The site on this YbeY-like metal-dependent hydrolase from Desulfovibrio posed a mixed chemical problem. Aliphatic and aromatic side chains from strands and helices lay alongside charged groups and exposed backbone, so a binder had to cover greasy surface while giving the polar atoms suitable partners.

Target sequence: MDECVVVVEYPAHAWLSPFAPRELAVAVRAMAHTAANLTCSTSLSVDLHLVDDAAIQFANRKYMACAGPTNVLSFPGGEGMRGILLFSLDTFGRECLLYGQEPATHILRLLAHGMGHLAGLGHGAVMDTVCAACFEAARVAVD

The starting binder was a nanobody: DVQLQASGGGSVQAGGSLRLSCVASQNIFSNSSAGWYRQVPGSQRERVALIIGPLIDYAGSVEGRFTISRDNAKNSIYLQMNNLKPEDSAVYYCRAARGSDYWGQGTQVTVSS

Backbone model:
């Protein structure tokens, strides 16, 4: 049974989330189970780290060679290692404001996309299918 | 119950170096997010350096000057602080987080001009 842990790396951002850390852990666990089943994997172990723009921008630059902050970064685990999602609540909050996104739907959509990347998928029809399934599984699990 | 003990603080002149240590009573750092935070009285704790699995993340104000490391065999993390500035004066807290959140008691760093 795979454990999903949610870590709040900067507590001042925690109240920007529409879900408590425990609820996010339930959501991500449901997504990981769904993604593993759909990609015929035995398991997908994932930890979610809630960070600010400064932290995700550092990681984006250092590990992805990209400028600026982003909403979510996926770091697939190697053999024997867990997958990692870094999620910026700062960027998430701006996107909700800028695009009028409902926060609960938007966070689950972004996490599902990150999960698809952790499962080794690139953009395309398979990714779309896995993301939709992950979103629905998580939405049901946190309801 | 996990205990974190921070040490290595002290007084140093600007440009100097200090090495902070944080030892855990159990093997907690190998499977946790681990890091250092600092706090000046009247302010919020701020992130200084994190180890997140294979990833390392620094605050911009300390990048290039501070180095975080982990020694799982000694149940310890460290913060090497070089080219210290008066602005680095604070109480430094170590943290480990995985499901539960554990904090050290803090160690004072004072940098004088």

Residues are numbered sequentially along each chain, not by an antibody scheme. All structures and effects on binding were computed from models of the interface, and none was measured. Each mutant was compared with the parent, the best design up to that point.

The replacement R98N was predicted to impair binding. In the parent, this CDR3 arginine rested against target V5 and formed a salt bridge with target D47, although it also lay near the like charge of target R82. The mutant could not be placed reliably. Neutral, shorter asparagine would relieve the repulsion but forfeit the salt bridge, apparently a poor trade.

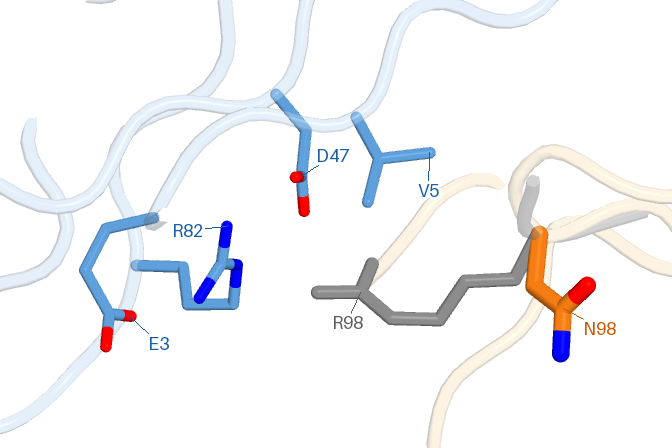
R98N near target E3, V5, D47 and R82, with the old side chain in gray, the new one in orange and target residues in blue. Throughout, dashed lines are the polar contacts of just the one model drawn; the text follows the consensus of the predictions, so the two can differ.

I56W, in CDR2, was expected to reduce affinity sharply. I56 had hydrogen-bonded to target Y63 through its backbone, which tryptophan could in principle also do. No dependable binding geometry emerged, however, perhaps because the bulky indole disturbed the loop presenting that backbone.

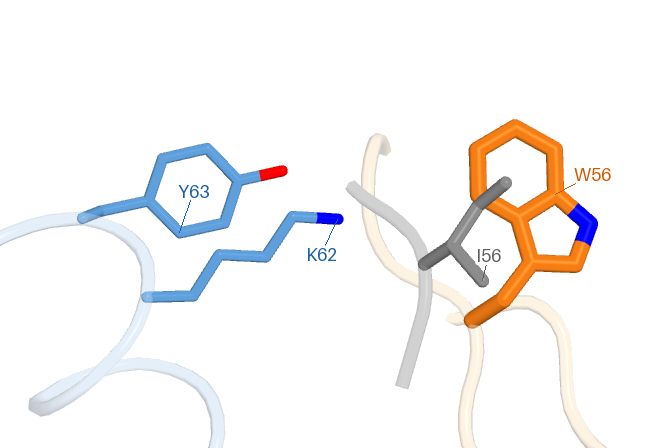
I56W beside target K62 and Y63.

The R95L mutant was predicted to bind far more weakly. This CDR3 arginine had made both a hydrogen bond to the backbone of target V8 and a salt bridge with target E9. A leucine side chain can supply neither, which probably explains why the modelled complex became uncertain.

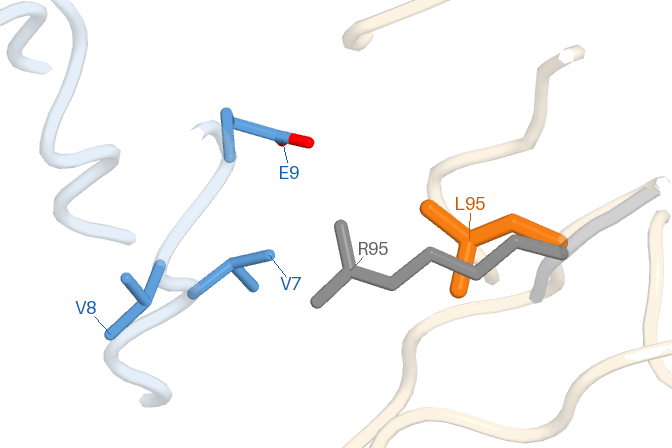
R95L, overlaid on the parent's pose, with target V7, V8 and E9.

L55W was predicted to impair binding severely. The CDR2 leucine had packed against the rings of target Y63 and F75, whereas the mutant had no well-defined position. Tryptophan is also hydrophobic, so its size and flat shape were the likelier problem.

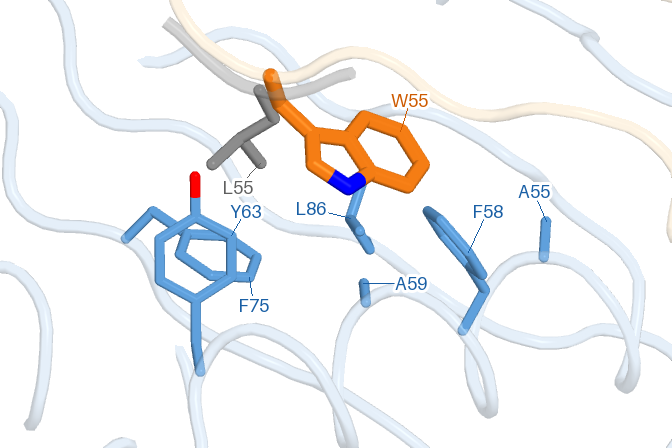
L55W among target F58, A59, Y63, F75 and L86.

For S33K, a large reduction in affinity was expected. The CDR1 serine had hydrogen-bonded to target E9. Lysine might seem a natural partner for glutamate, but no convincing complex was obtained, suggesting too little room for a long side chain where binder R95 already paired with that charge.

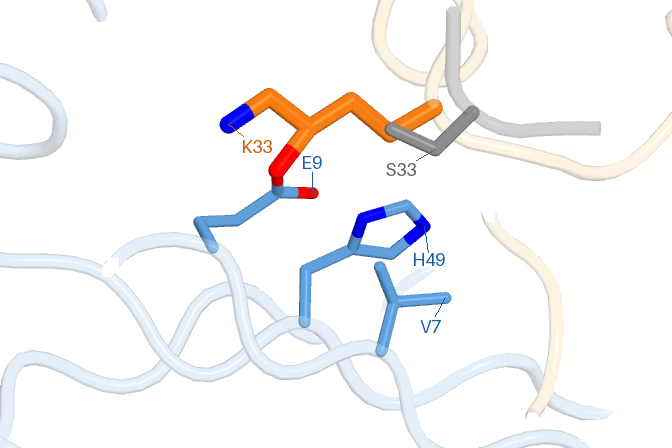
S33K with target V7, E9 and H49.

The double mutant I52K/L55V was predicted to bind much more weakly. Binder I52 had covered target H49, I84 and L86, and binder L55 had met target Y63 and F75. Lysine brought charge to a largely nonpolar patch and valine shortened the neighbouring contact. Either could have caused the loss of a reliable pose.

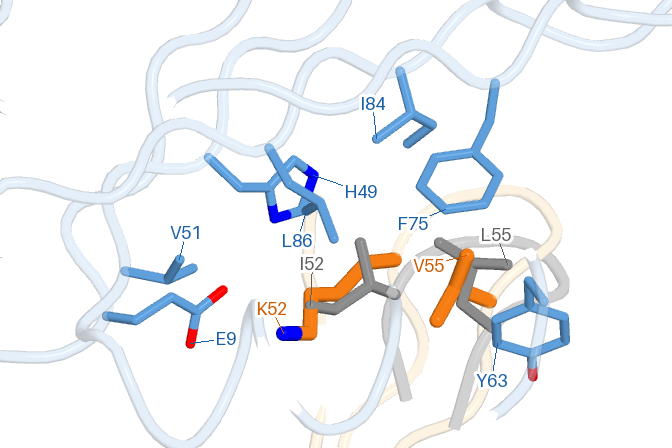
I52K/L55V facing target H49, Y63, F75, I84 and L86.

S33H was expected to lower affinity greatly. Histidine can donate a hydrogen bond, as the serine did to target E9, yet the mutant's placement was unresolved. Together with the lysine result, this pointed to a need for a small residue here.

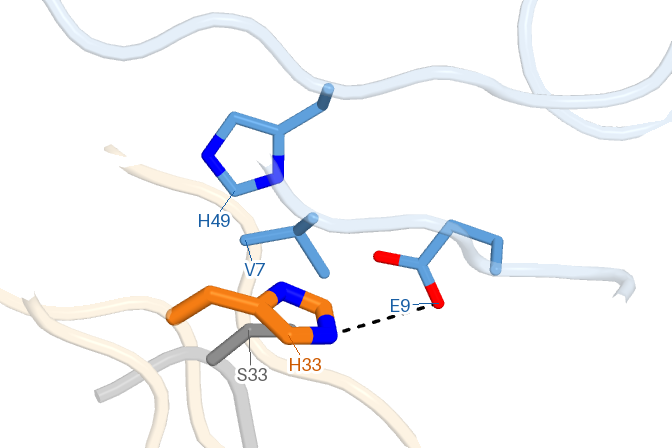
S33H near target V7, E9 and H49.

Combining L55V/I56R was predicted to impair binding heavily. The parent's packing against target Y63 and F75 and its backbone bond to Y63 gave way to an uncertain arrangement. Valine may have underfilled the space, or arginine may have been unwelcome near target K62; the two effects were not separated.

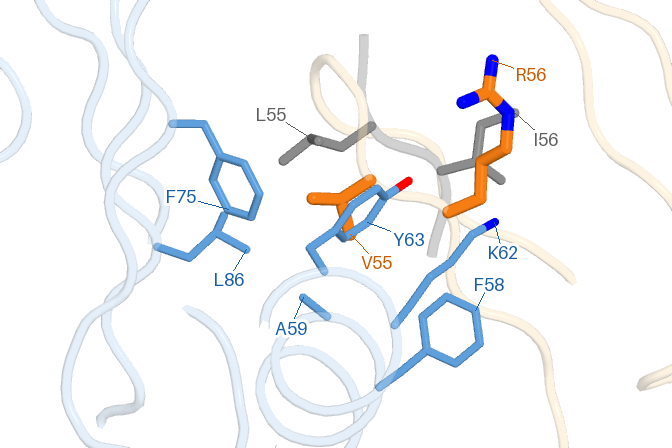
L55V/I56R with target F58, K62, Y63 and F75.

Much weaker binding was predicted for G53V/D57G. In the parent's CDR2, G53 had only grazed target I84, while D57 lay against target A55 and F58. The mutant yielded no trustworthy model. Removing one glycine and adding another could have reshaped the loop, besides deleting the side chain at position 57.

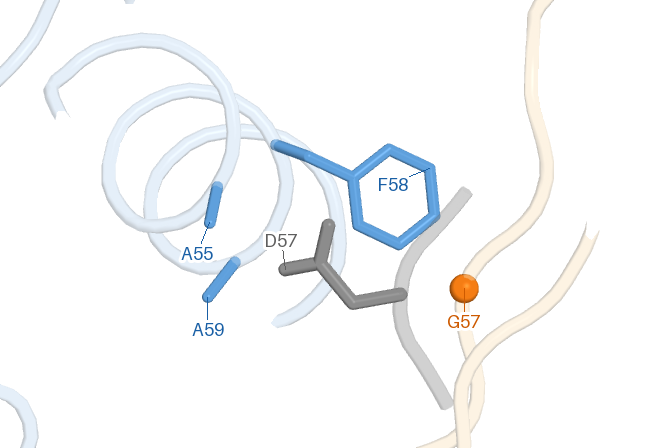
D57G, one of the two replacements, beside target A55, F58 and A59.

P54S was expected to reduce affinity substantially. The proline had made only marginal contact with target Y63 and I84, so lost contacts hardly explained why the mutant lacked a clear pose. Serine may have given up proline's rigidity without adding compensating packing.

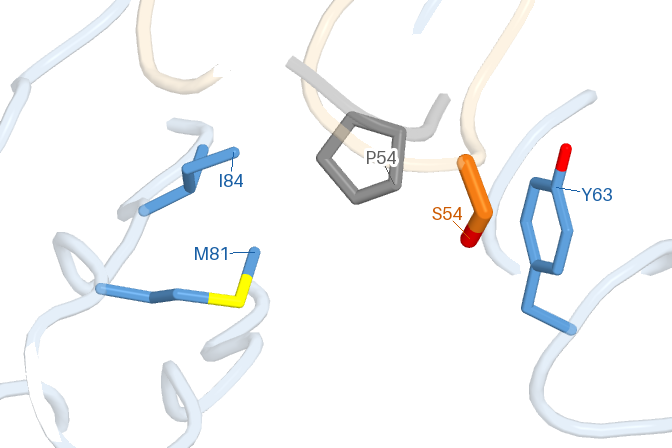
P54S near target Y63, M81 and I84.

The R98K mutant was predicted to bind far more weakly. Lysine kept the positive charge that had paired with target D47, but the complex could not be modelled with confidence. As asparagine had also fallen short, arginine's reach and broad guanidinium group, along with its packing on target V5, seemed to matter beyond charge alone.

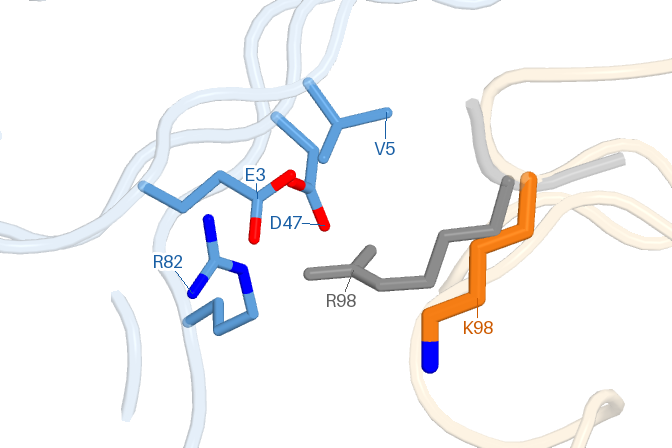
R98K with target E3, V5, D47 and R82.

P54Y/L55I was predicted to improve binding. Where proline had scarcely reached the target, binder Y54 packed against F75 and M81, hydrogen-bonded to the backbone of P76 and used its own backbone to bond to Y63. Binder I55 kept the contacts with target Y63 and F75 and added I84 and L86, while binder I52 lost touch with L86. The pair appeared to cover the hydrophobic patch more fully, though neither replacement could be credited alone. This mutant became the parent.

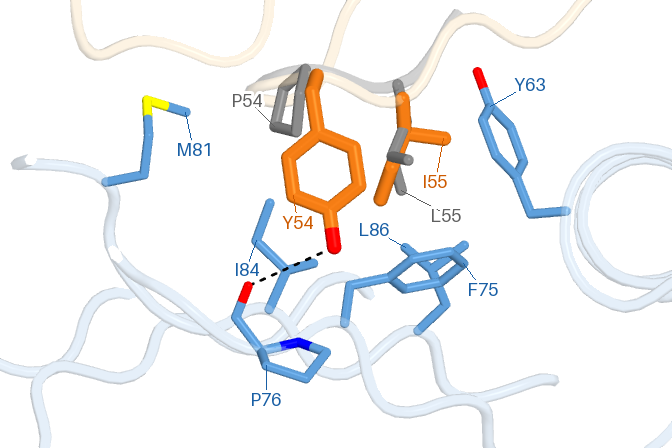
P54Y/L55I against target Y63, F75, P76, M81, I84 and L86.

On that background, D57L was expected to enhance affinity greatly. The aspartate had rested on target A55 and F58, and the leucine packed on F58 and A59. A hydrocarbon side chain probably suited this nonpolar helix face better than a carboxylate, which is costly to strip of water. In the binder framework, R47 gained a salt bridge with target D52, while Y37 lost its hydrogen bond to target E9. The replacement was carried forward.

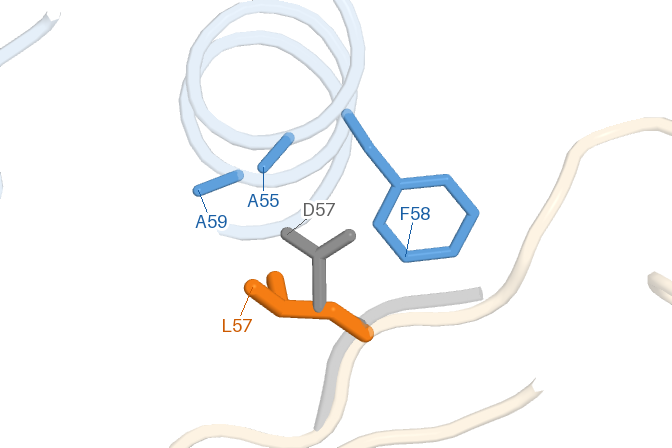
D57L beside target A55, F58 and A59.

Y58E/G99F was predicted to leave binding essentially unchanged. Binder E58 still lay against target F58, as the tyrosine had. In CDR3, F99 packed on target E3 and V5, where glycine had merely brushed V5. Both replacements may have been neutral, or a gain may have offset a loss. Neither was kept.

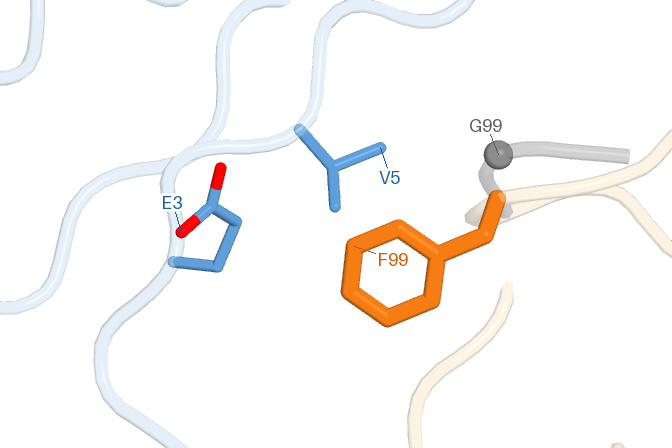
G99F, one of the two replacements, near target E3 and V5.

I52T was predicted to impair binding markedly. The isoleucine had packed on target E9, H49 and I84; threonine retained only the latter two, and the nanobody shifted. Binder S33 and L50 moved their contacts from E9 to H49, binder L57 left target F58, and binder R47 gained packing on target Y10. The larger, nonpolar isoleucine seemed to hold the surrounding contacts in register.

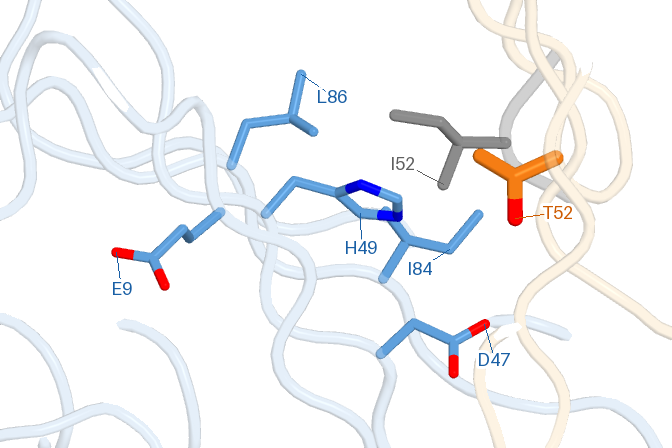
I52T with target E9, H49, I84 and L86.

The G99S mutant was predicted to bind more tightly and became the parent. Serine, like glycine, made only glancing contact with target V5, so the contacts did not explain the gain. A less flexible CDR3 backbone was one possibility.

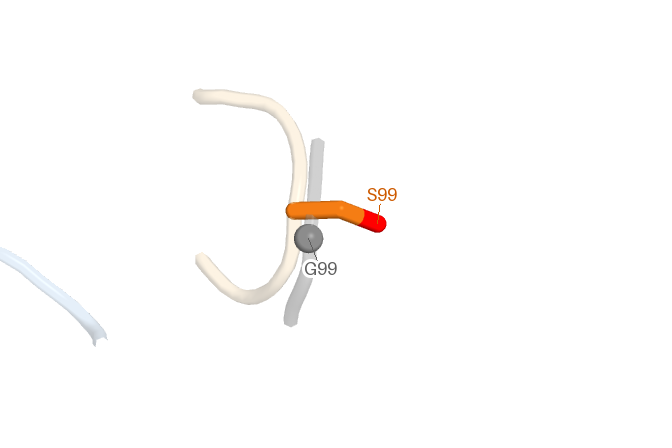
G99S, with no target residue close enough to be drawn.

With Y54H, a steep fall in affinity was expected. Histidine only skimmed target Y63 and F75, losing the tyrosine's packing on F75 and M81 and its hydrogen bond to the P76 backbone. Binder Y37 and R45 also lost their contacts with target Y10, which binder R47 engaged instead. The smaller ring was presumably too short to span this part of the site.

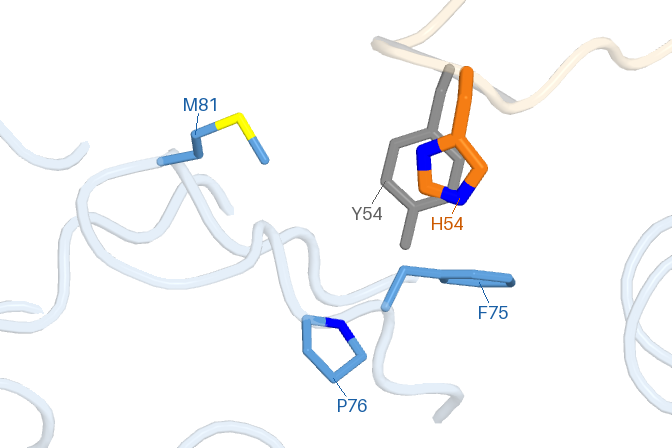
Y54H near target F75, P76 and M81.

Y54K was predicted to bind much more weakly. Lysine still reached target M81 but lost the contacts with F75 and P76, and binder Y37 and R45 again parted from target Y10. Length alone evidently could not replace an aromatic ring tipped with a hydroxyl.

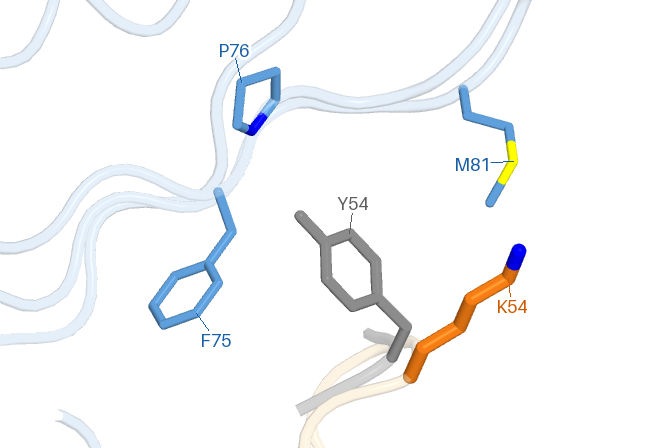
Y54K with target F75, P76 and M81.

The best design carried P54Y/L55I/D57L/G99S. It had a confidently modelled interface and was predicted to bind far more tightly than the starting nanobody.

Final sequence: DVQLQASGGGSVQAGGSLRLSCVASQNIFSNSSAGWYRQVPGSQRERVALIIGYIILYAGSVEGRFTISRDNAKNSIYLQMNNLKPEDSAVYYCRAARSSDYWGQGTQVTVSS

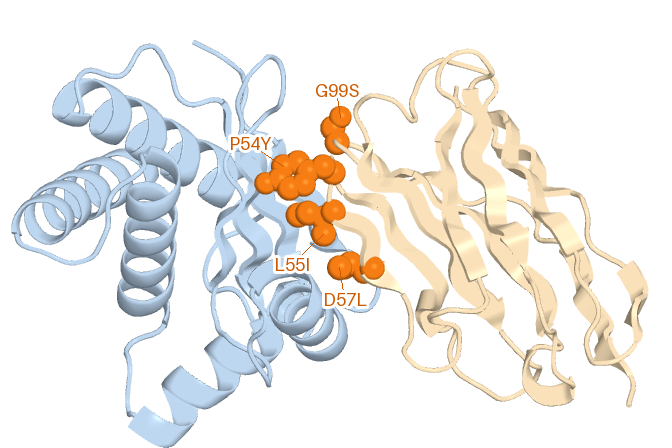
The whole final complex, with the target in pale blue, the binder in pale orange and side chains that differ from the start as orange spheres.

Overall, the predictions favored well-fitted hydrophobic side chains in CDR2. Binder I52 and I55 covered the patch formed by target H49, Y63, F75, I84 and L86, and binder L57 lay on the helix at A55, F58 and A59. Tyrosine at binder position 54 combined packing on target F75 and M81 with a hydrogen bond to the P76 backbone, while binder I56 bonded through its backbone to target K62 and Y63.

Around this core, the models favored a small hydrogen-bonding residue at binder position 33 and arginine at 95, both facing target E9, with arginine at 98 for target D47 and serine over glycine at 99. The framework added contacts with target Y10 and salt bridges to D52 and R61. The predictions argued against tryptophan at binder positions 55 or 56, larger side chains at 33, a smaller polar residue at 52, serine, histidine or lysine at 54, and the tested alternatives to either CDR3 arginine, even one that kept the charge.